# Reshaping an antibody against a Hymenobacteraceae carrier domain

The target was a carrier domain-containing protein from Hymenobacteraceae, possibly just one domain of it.

Target sequence: MHSYTNRLRYDVACLISDLKHIETFQLLRKPQLEQHGLELLDVVDIILEVEKKYGVEITDDLPVFTIHDFAHIIEVQSLRQAS

Starting antibody Fv, numbered sequentially along each chain: VH: QVQLQQSGAELVKPGASVKLSCKASGYTFDFFYMYWVKQRPGQGLEWIGEILYEDGKINFNEKFKSKATLTVDKSSSTAYMQLSSLTSEDSAVYYCTRDDGKEYWGQGTLVTVSA VL: DIQMTQSPASLSVSVGETVTITCRASENVGLELAWYQQKQGKSPQLLVYAVQFLEDGVPSRFSGSGSGTQYSLKINSLQSEDFGSYYCQHADKFPYTFGGGTKLEIK

The predicted pose of the binder on its target:
Amino acid sequence: MHSYTNRLRYDVACLISDLKHIETFQLLRKPQLEQHGLELLDVVDIILEVEKKYGVEITDDLPVFTIHDFAHIIEVQSLRQAS
Amino acid sequence: QVQLQQSGAELVKPGASVKLSCKASGYTFDFFYMYWVKQRPGQGLEWIGEILYEDGKINFNEKFKSKATLTVDKSSSTAYMQLSSLTSEDSAVYYCTRDDGKEYWGQGTLVTVSA
Amino acid sequence: DIQMTQSPASLSVSVGETVTITCRASENVGLELAWYQQKQGKSPQLLVYAVQFLEDGVPSRFSGSGSGTQYSLKINSLQSEDFGSYYCQHADKFPYTFGGGTKLEIK
Repeated sequence: MHSYTNRLRYDVACLISDLKHIETFQLLRKPQLEQHGLELLDVVDIILEVEKKYGVEITDDLPVFTIHDFAHIIEVQSLRQAS
Repeated sequence: QVQLQQSGAELVKPGASVKLSCKASGYTFDFFYMYWVKQRPGQGLEWIGEILYEDGKINFNEKFKSKATLTVDKSSSTAYMQLSSLTSEDSAVYYCTRDDGKEYWGQGTLVTVSA
Repeated sequence: DIQMTQSPASLSVSVGETVTITCRASENVGLELAWYQQKQGKSPQLLVYAVQFLEDGVPSRFSGSGSGTQYSLKINSLQSEDFGSYYCQHADKFPYTFGGGTKLEIK
């Protein structure tokens, strides 16, 4: 049984874990990025890596406070590109 | 890597209950759903529901809400499904499955309901 | 509930042939579309997720496509290990549902 949304949350947590050296499960348990001491420049680094990996564009007006925010952006924008 | 080992085949009478188990080995991650799927002989697949190991949160297919009870035991990495008030319509193979970046399926448990 | 209508229900083909299996959703399921293979007597296995991505270990002769309500699985140059049943599945909203299946048999 497959839910792409559930896999994306895991994939984004792994991406941030690799990039910022935070345990994946800590990110899944506490999905707010600021709970991990991530500041504006850290979020910019994450944005760039997500854009690179998934081929999406994360404009300044999009919310990027949580792991779920990134997963939602990826899914919505991948759908636009597929159409 | 991860293996999902399901309990053995069940032969049961109408009106009885049965409790199926699915044990995860390898990794044990509290933040992944365990899914349950029904397949009747020669027929397609039906999603029964899903349970999160961390807190026991359940999402059901409403069709199965009164038939199936989902539980977990985190200490043994085992998920359970109890099927109640069994009828011939419940005769099927039941699978557990989970996804932690790669999807894994148990081998299935055959339940046969016979008078 | 979103209904998933697969066609054909069965198909008899030879090794080396190319086949396309289709799945029509009663509503737009977006990227929440997956394809499964089930060999006789075995558990289902995920082949394709998010319409077009191959699960790790799946041969490149498999490909998925589609959008909105129309989706396809293509199998190029069939191998003997490809015979079995194929199912589409959505996870757009509860309940998640599968297509009725396509049985792929040796001609």

Nothing here was measured in a lab: all structures and binding effects are computational predictions.

## 1. Heavy Glu103 to Asp

Heavy Glu103, in CDR-H3, lay against target Met1 and hydrogen-bonded to the backbone of Met1 and His2. Think of this swap as a predicted downgrade to binding.

Asp only grazed target Arg7, and light Tyr36 stopped packing on Met1. Asp keeps the charge but is a carbon shorter, so it probably could not reach the target's N-terminus, and nothing took its place there.

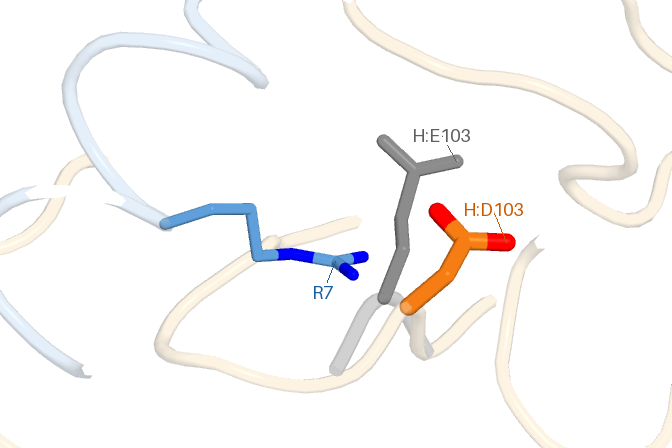
Heavy Glu103 to Asp near target Arg7, with the old side chain in gray, the new one in orange and the target in blue. These views use one predicted model apiece and draw its polar contacts as dashes; only those that persist from model to model count as bonds in the text.

## 2. Heavy Phe32 to Tyr, heavy Asp100 to Trp

Heavy Phe32, in CDR-H1, rested on target Tyr10 and Phe25, while heavy Asp100 just brushed Tyr10. The variant was predicted to bind the target far worse.

No reliable pose emerged. Both swaps added bulk near Tyr10, so crowding is plausible, but neither can be blamed individually.

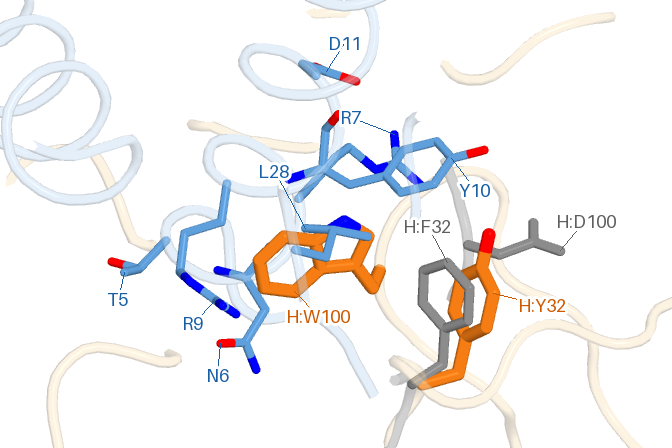
Heavy Phe32 to Tyr and Asp100 to Trp, overlaid on the earlier pose near target Arg7, Tyr10 and Leu28.

## 3. Heavy Phe32 to Tyr, light Leu31 to Phe

The same heavy Phe32 swap came with one in CDR-L1, where light Leu31 nestled against target Tyr4, Ser78 and Leu79. Engineered into the running best, the pair sharply loosened predicted binding.

Again the antibody could not be placed with confidence. A rigid ring may not fit where leucine did, though the shared Tyr32 is equally suspect.

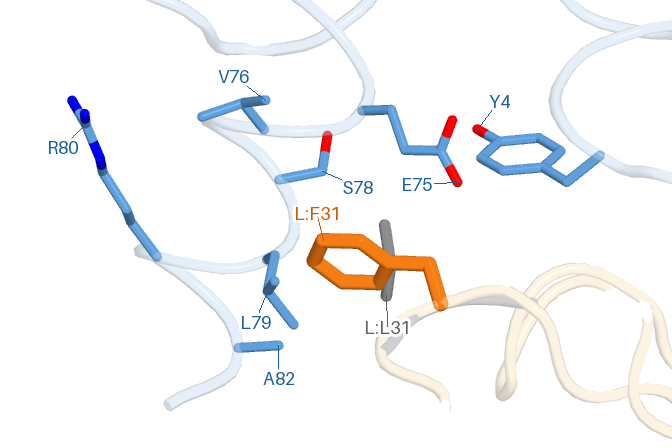
Light Leu31 to Phe, overlaid on the earlier pose near target Tyr4, Ser78 and Leu79.

## 4. Heavy Tyr35 to Glu, light Ala50 to Ile

Heavy Tyr35 packed against target Met1 and hydrogen-bonded to Asn6, and light Ala50 touched target Tyr4. For this variant, the computed strength of binding shrank dramatically.

There was no trustworthy pose to inspect. Glu may have buried a charge beside the greasy methionine, or Ile may have crowded Tyr4.

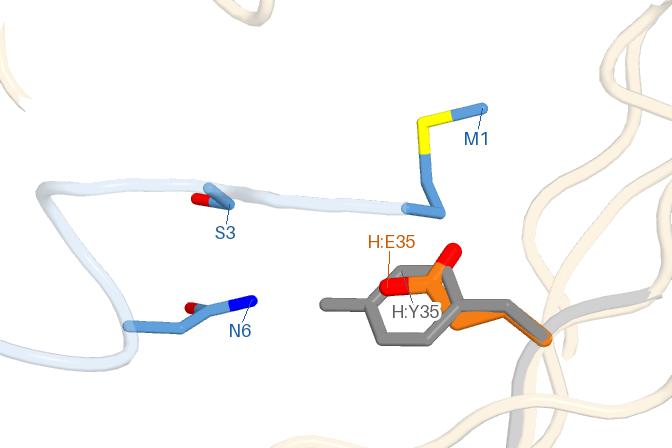
Heavy Tyr35 to Glu, overlaid on the earlier pose near target Met1, Ser3 and Asn6.

## 5. Heavy Asp100 to Glu, light Gln89 to Arg

Heavy Asp100 had only its slight contact with target Tyr10. Light Gln89, in CDR-L3, packed on target Met1 and hydrogen-bonded to the His2 backbone. Think of the pair as neutral for predicted binding; it was not kept.

The pose shifted. Arg89 packed against and hydrogen-bonded to target Tyr4, while Glu100 skimmed Tyr10 and Phe25. Heavy Tyr33, Asp99 and Lys102 gained contacts, but heavy Phe31 let go of target Phe25, Leu28 and Arg29. Gains and losses apparently cancelled.

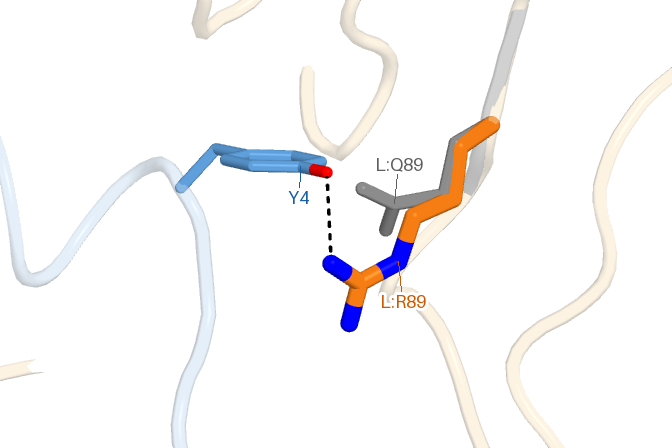
Light Gln89 to Arg beside target Tyr4, with the old binder overlaid on the new pose.

## 6. Heavy Phe32 to Tyr, heavy Asp99 to Asn

Alongside heavy Phe32's contacts with target Tyr10 and Phe25, heavy Asp99 formed a salt bridge with target Arg7 and a hydrogen bond to His2. The variant bound the target worse in the prediction.

In a shifted pose, Asn99 held His2 but lost the salt bridge, and Tyr32 found no lasting contact. Heavy Tyr35 also lost its bond to target Asn6. The missing charge may have mattered, and every candidate carrying Tyr32 had fared poorly, although that swap never appeared alone.

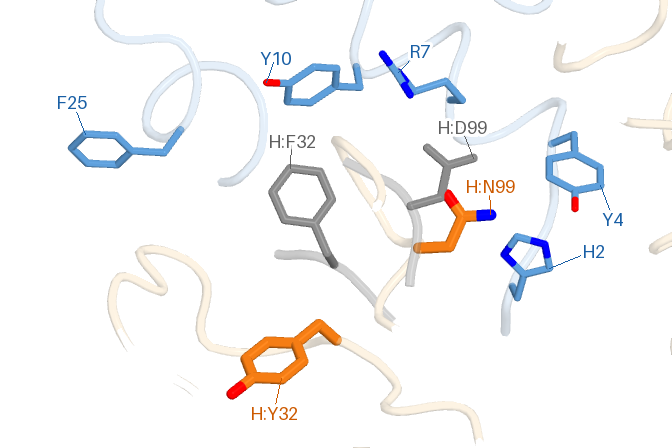
Heavy Asp99 to Asn and Phe32 to Tyr, with target His2, Arg7, Tyr10 and Phe25.

## 7. Heavy Glu54 to Ile

Heavy Glu54, in CDR-H2, made a salt bridge with target Arg29. Engineered into the running best, this swap preserved predicted binding, and it was not adopted.

Ile made only glancing contact with Arg29. The salt bridge was probably worth little, as is common when water can reach both charges.

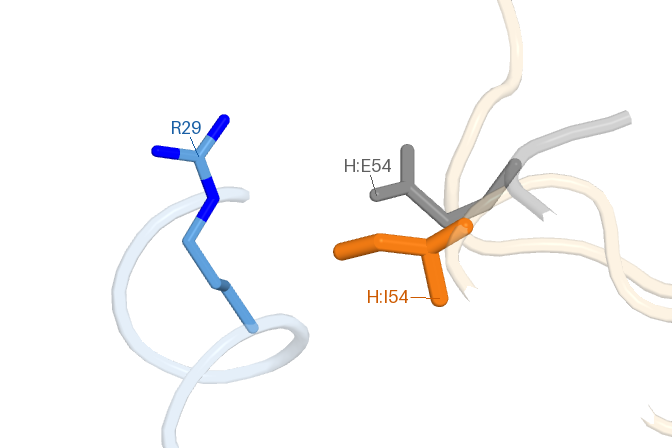
Heavy Glu54 to Ile beside target Arg29.

## 8. Light Glu32 to Arg

Light Glu32, in CDR-L1, packed on target Tyr4 and hydrogen-bonded to the Tyr4 and Thr5 backbone and the Thr5 side chain. It also sat near the like charge of target Glu75. For the Arg variant, the predicted strength of binding shrank steeply.

No dependable pose remained. Arg might have paired with Glu75, but it cannot accept hydrogen bonds as a carboxylate does, and those bonds likely outweighed the repulsion.

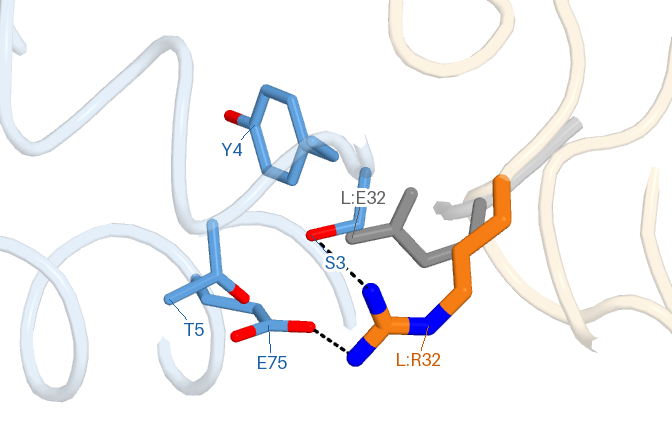
Light Glu32 to Arg, with target Tyr4, Thr5 and Glu75.

## 9. Heavy Tyr33 to Phe, light Glu32 to Asn

Heavy Tyr33 scarcely touched target Asn6, while light Glu32 held Tyr4 and Thr5. Think of these swaps as a major downgrade to predicted binding.

The pose was again unresolved. Asn can accept hydrogen bonds, but it is shorter and uncharged, so it may have been a poor substitute. The heavy-chain swap could also have contributed.

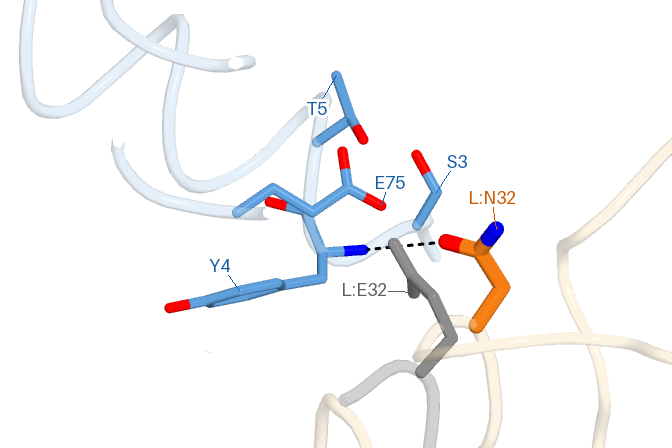
Light Glu32 to Asn, with target Ser3, Tyr4, Thr5 and Glu75.

## 10. Heavy Thr28 to Asp, light Glu32 to Asn

Here the light Glu32 swap was paired with one at heavy Thr28, which had no consistent target contact. The variant was modelled to bind the target much worse.

It too lacked a convincing pose. With different partners giving the same result, losing Glu32's hold on Tyr4 and Thr5 was the simplest explanation.

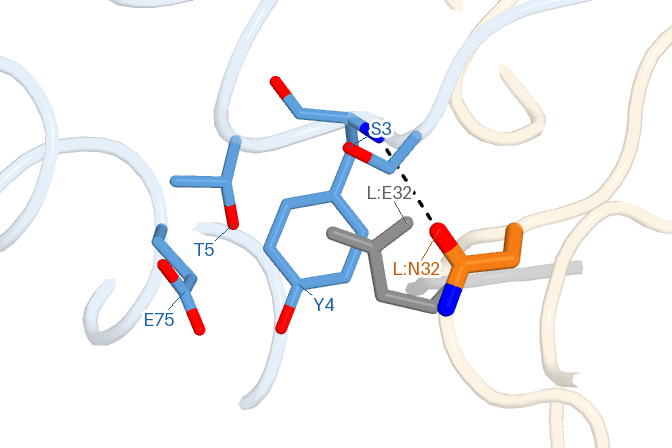
Light Glu32 to Asn near target Tyr4, Thr5 and Glu75.

## 11. Light Phe53 to Leu

Light Phe53, in CDR-L2, only brushed target Tyr4. Engineered into the running best, the swap tightened predicted binding, and this candidate took over.

Leu packed properly against Tyr4, perhaps because a smaller, more flexible side chain settled there more easily. Heavy Phe29 gained contact with target Tyr10, while the heavy Glu54 salt bridge disappeared, again suggesting it was dispensable.

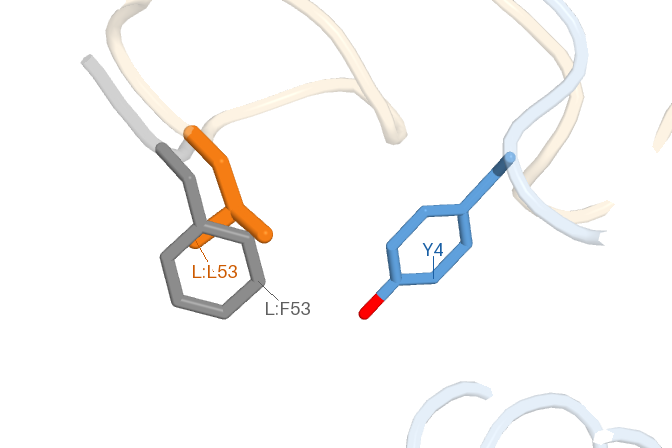
Light Phe53 to Leu beside target Tyr4.

## 12. Heavy Tyr35 to Ile

Heavy Tyr35 combined packing on target Met1 with a hydrogen bond to Asn6. For the Ile variant, the expected strength of binding shrank.

Ile still touched Met1 but could not bond to Asn6, and light Tyr36 and Gln89 lost their bonds to the His2 backbone. Gains at heavy Glu54 and Asp99 did not compensate. Tyrosine's long ring and polar tip probably helped position the target's N-terminus, which would also fit the Glu result.

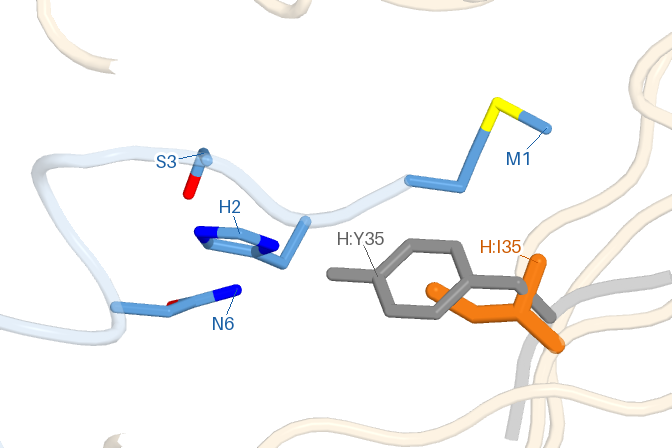
Heavy Tyr35 to Ile, with target Met1, His2 and Asn6.

## 13. Heavy Phe32 to Met, light Tyr96 to Trp

In the running best, heavy Phe32 leaned on target Tyr10, and light Tyr96, in CDR-L3, on target Met1. Think of the pair as a predicted upgrade to binding; both joined Leu53 in the new running best.

Met32 reached Tyr10 and Leu28, and Trp96 stayed on Met1. Heavy Asp100 and Gly101 gained backbone hydrogen bonds to target Tyr10 and Arg7, although heavy Glu103 released Met1 and Asp99 lost its His2 bond. Flexible methionine may have let CDR-H3 settle, or the larger ring may have enclosed Met1 better; the effects could not be separated.

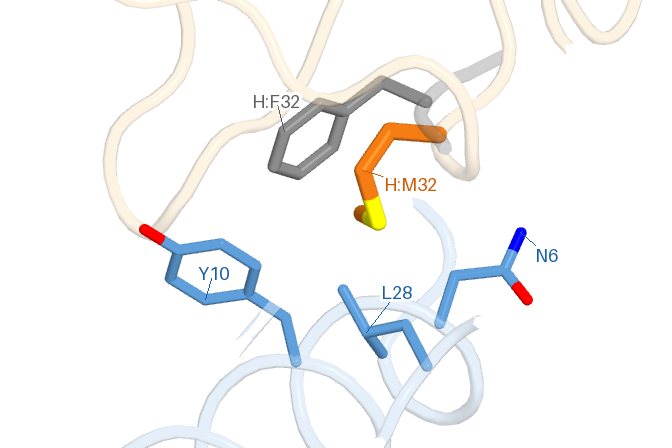
Heavy Phe32 to Met, with target Asn6, Tyr10 and Leu28.

## 14. Light Leu53 to Lys, light Ala91 to Ser

Light Leu53 lay against target Tyr4, and light Ala91, in CDR-L3, against target Ser3. The variant was predicted to bind the target better and became the running best.

Lys still packed on Tyr4, presumably through its hydrocarbon stem. Ser kept the Ser3 contact and added a hydrogen bond to the His2 backbone, while heavy Glu103 and light Ala34 also gained contacts with His2. The new hydroxyl is an appealing explanation, but it was never tested alone.

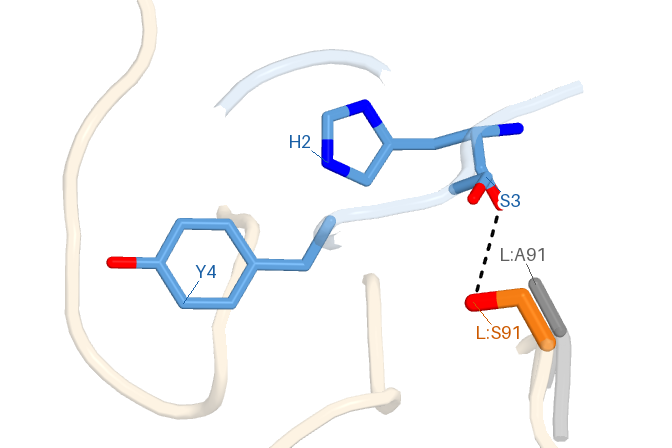
Light Ala91 to Ser, with target His2, Ser3 and Tyr4.

## 15. Heavy Phe31 to Leu, heavy Glu103 to Ser

Heavy Phe31 covered target Phe25, Leu28 and Arg29, and heavy Glu103 once more held Met1 and His2. Engineered into the running best, these swaps left predicted binding about the same and were not kept.

Leu lost Phe25, Ser merely grazed Arg7, and light Tyr36 released Met1. However, heavy Thr97 and Asp99 formed hydrogen bonds to Met1 and His2, which may explain why shortening residue 103 was tolerated here, unlike in candidate 1.

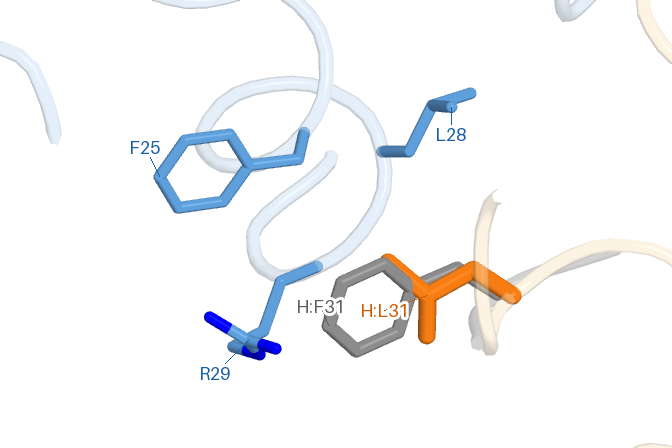
Heavy Phe31 to Leu, with target Phe25, Leu28 and Arg29.

## What this target wants

Candidate 14 was the overall best, carrying heavy Met32 and light Lys53, Ser91 and Trp96. It was predicted to bind far better than the start, with a confidently modelled interface.

Final sequence: VH: QVQLQQSGAELVKPGASVKLSCKASGYTFDFMYMYWVKQRPGQGLEWIGEILYEDGKINFNEKFKSKATLTVDKSSSTAYMQLSSLTSEDSAVYYCTRDDGKEYWGQGTLVTVSA VL: DIQMTQSPASLSVSVGETVTITCRASENVGLELAWYQQKQGKSPQLLVYAVQKLEDGVPSRFSGSGSGTQYSLKINSLQSEDFGSYYCQHSDKFPWTFGGGTKLEIK

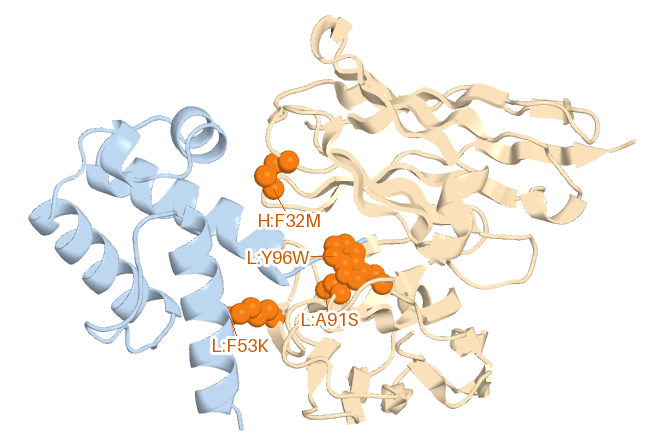
The final complex, with the target in pale blue, the binder in pale orange and the changed side chains as orange spheres.

The predictions favored enclosing the target's N-terminus between the chains. Target Met1 suited a largely hydrophobic pocket that included heavy Tyr35 and Trp47 and light Trp96 and Phe98. The backbone of Met1 and His2 took hydrogen-bond partners such as heavy Glu103 and light Tyr36, Gln89 and Ser91.

Further along, they favored light Glu32 bonding to target Tyr4 and Thr5, a flexible chain at light 53 against Tyr4, and heavy Tyr35 reaching Asn6. Acidic heavy Asp99 and light Glu55 paired with target Arg7, while heavy Phe29 and Phe31 covered the patch around target Phe25 and Leu28. The salt bridge to Arg29 appeared optional.

They argued against replacing light Glu32 or heavy Tyr35, and against shortening heavy Glu103 without substitute bonds. Tyr at heavy 32 and extra bulk at heavy 100, light 31 or light 50 also looked risky, though those were seen only in paired swaps.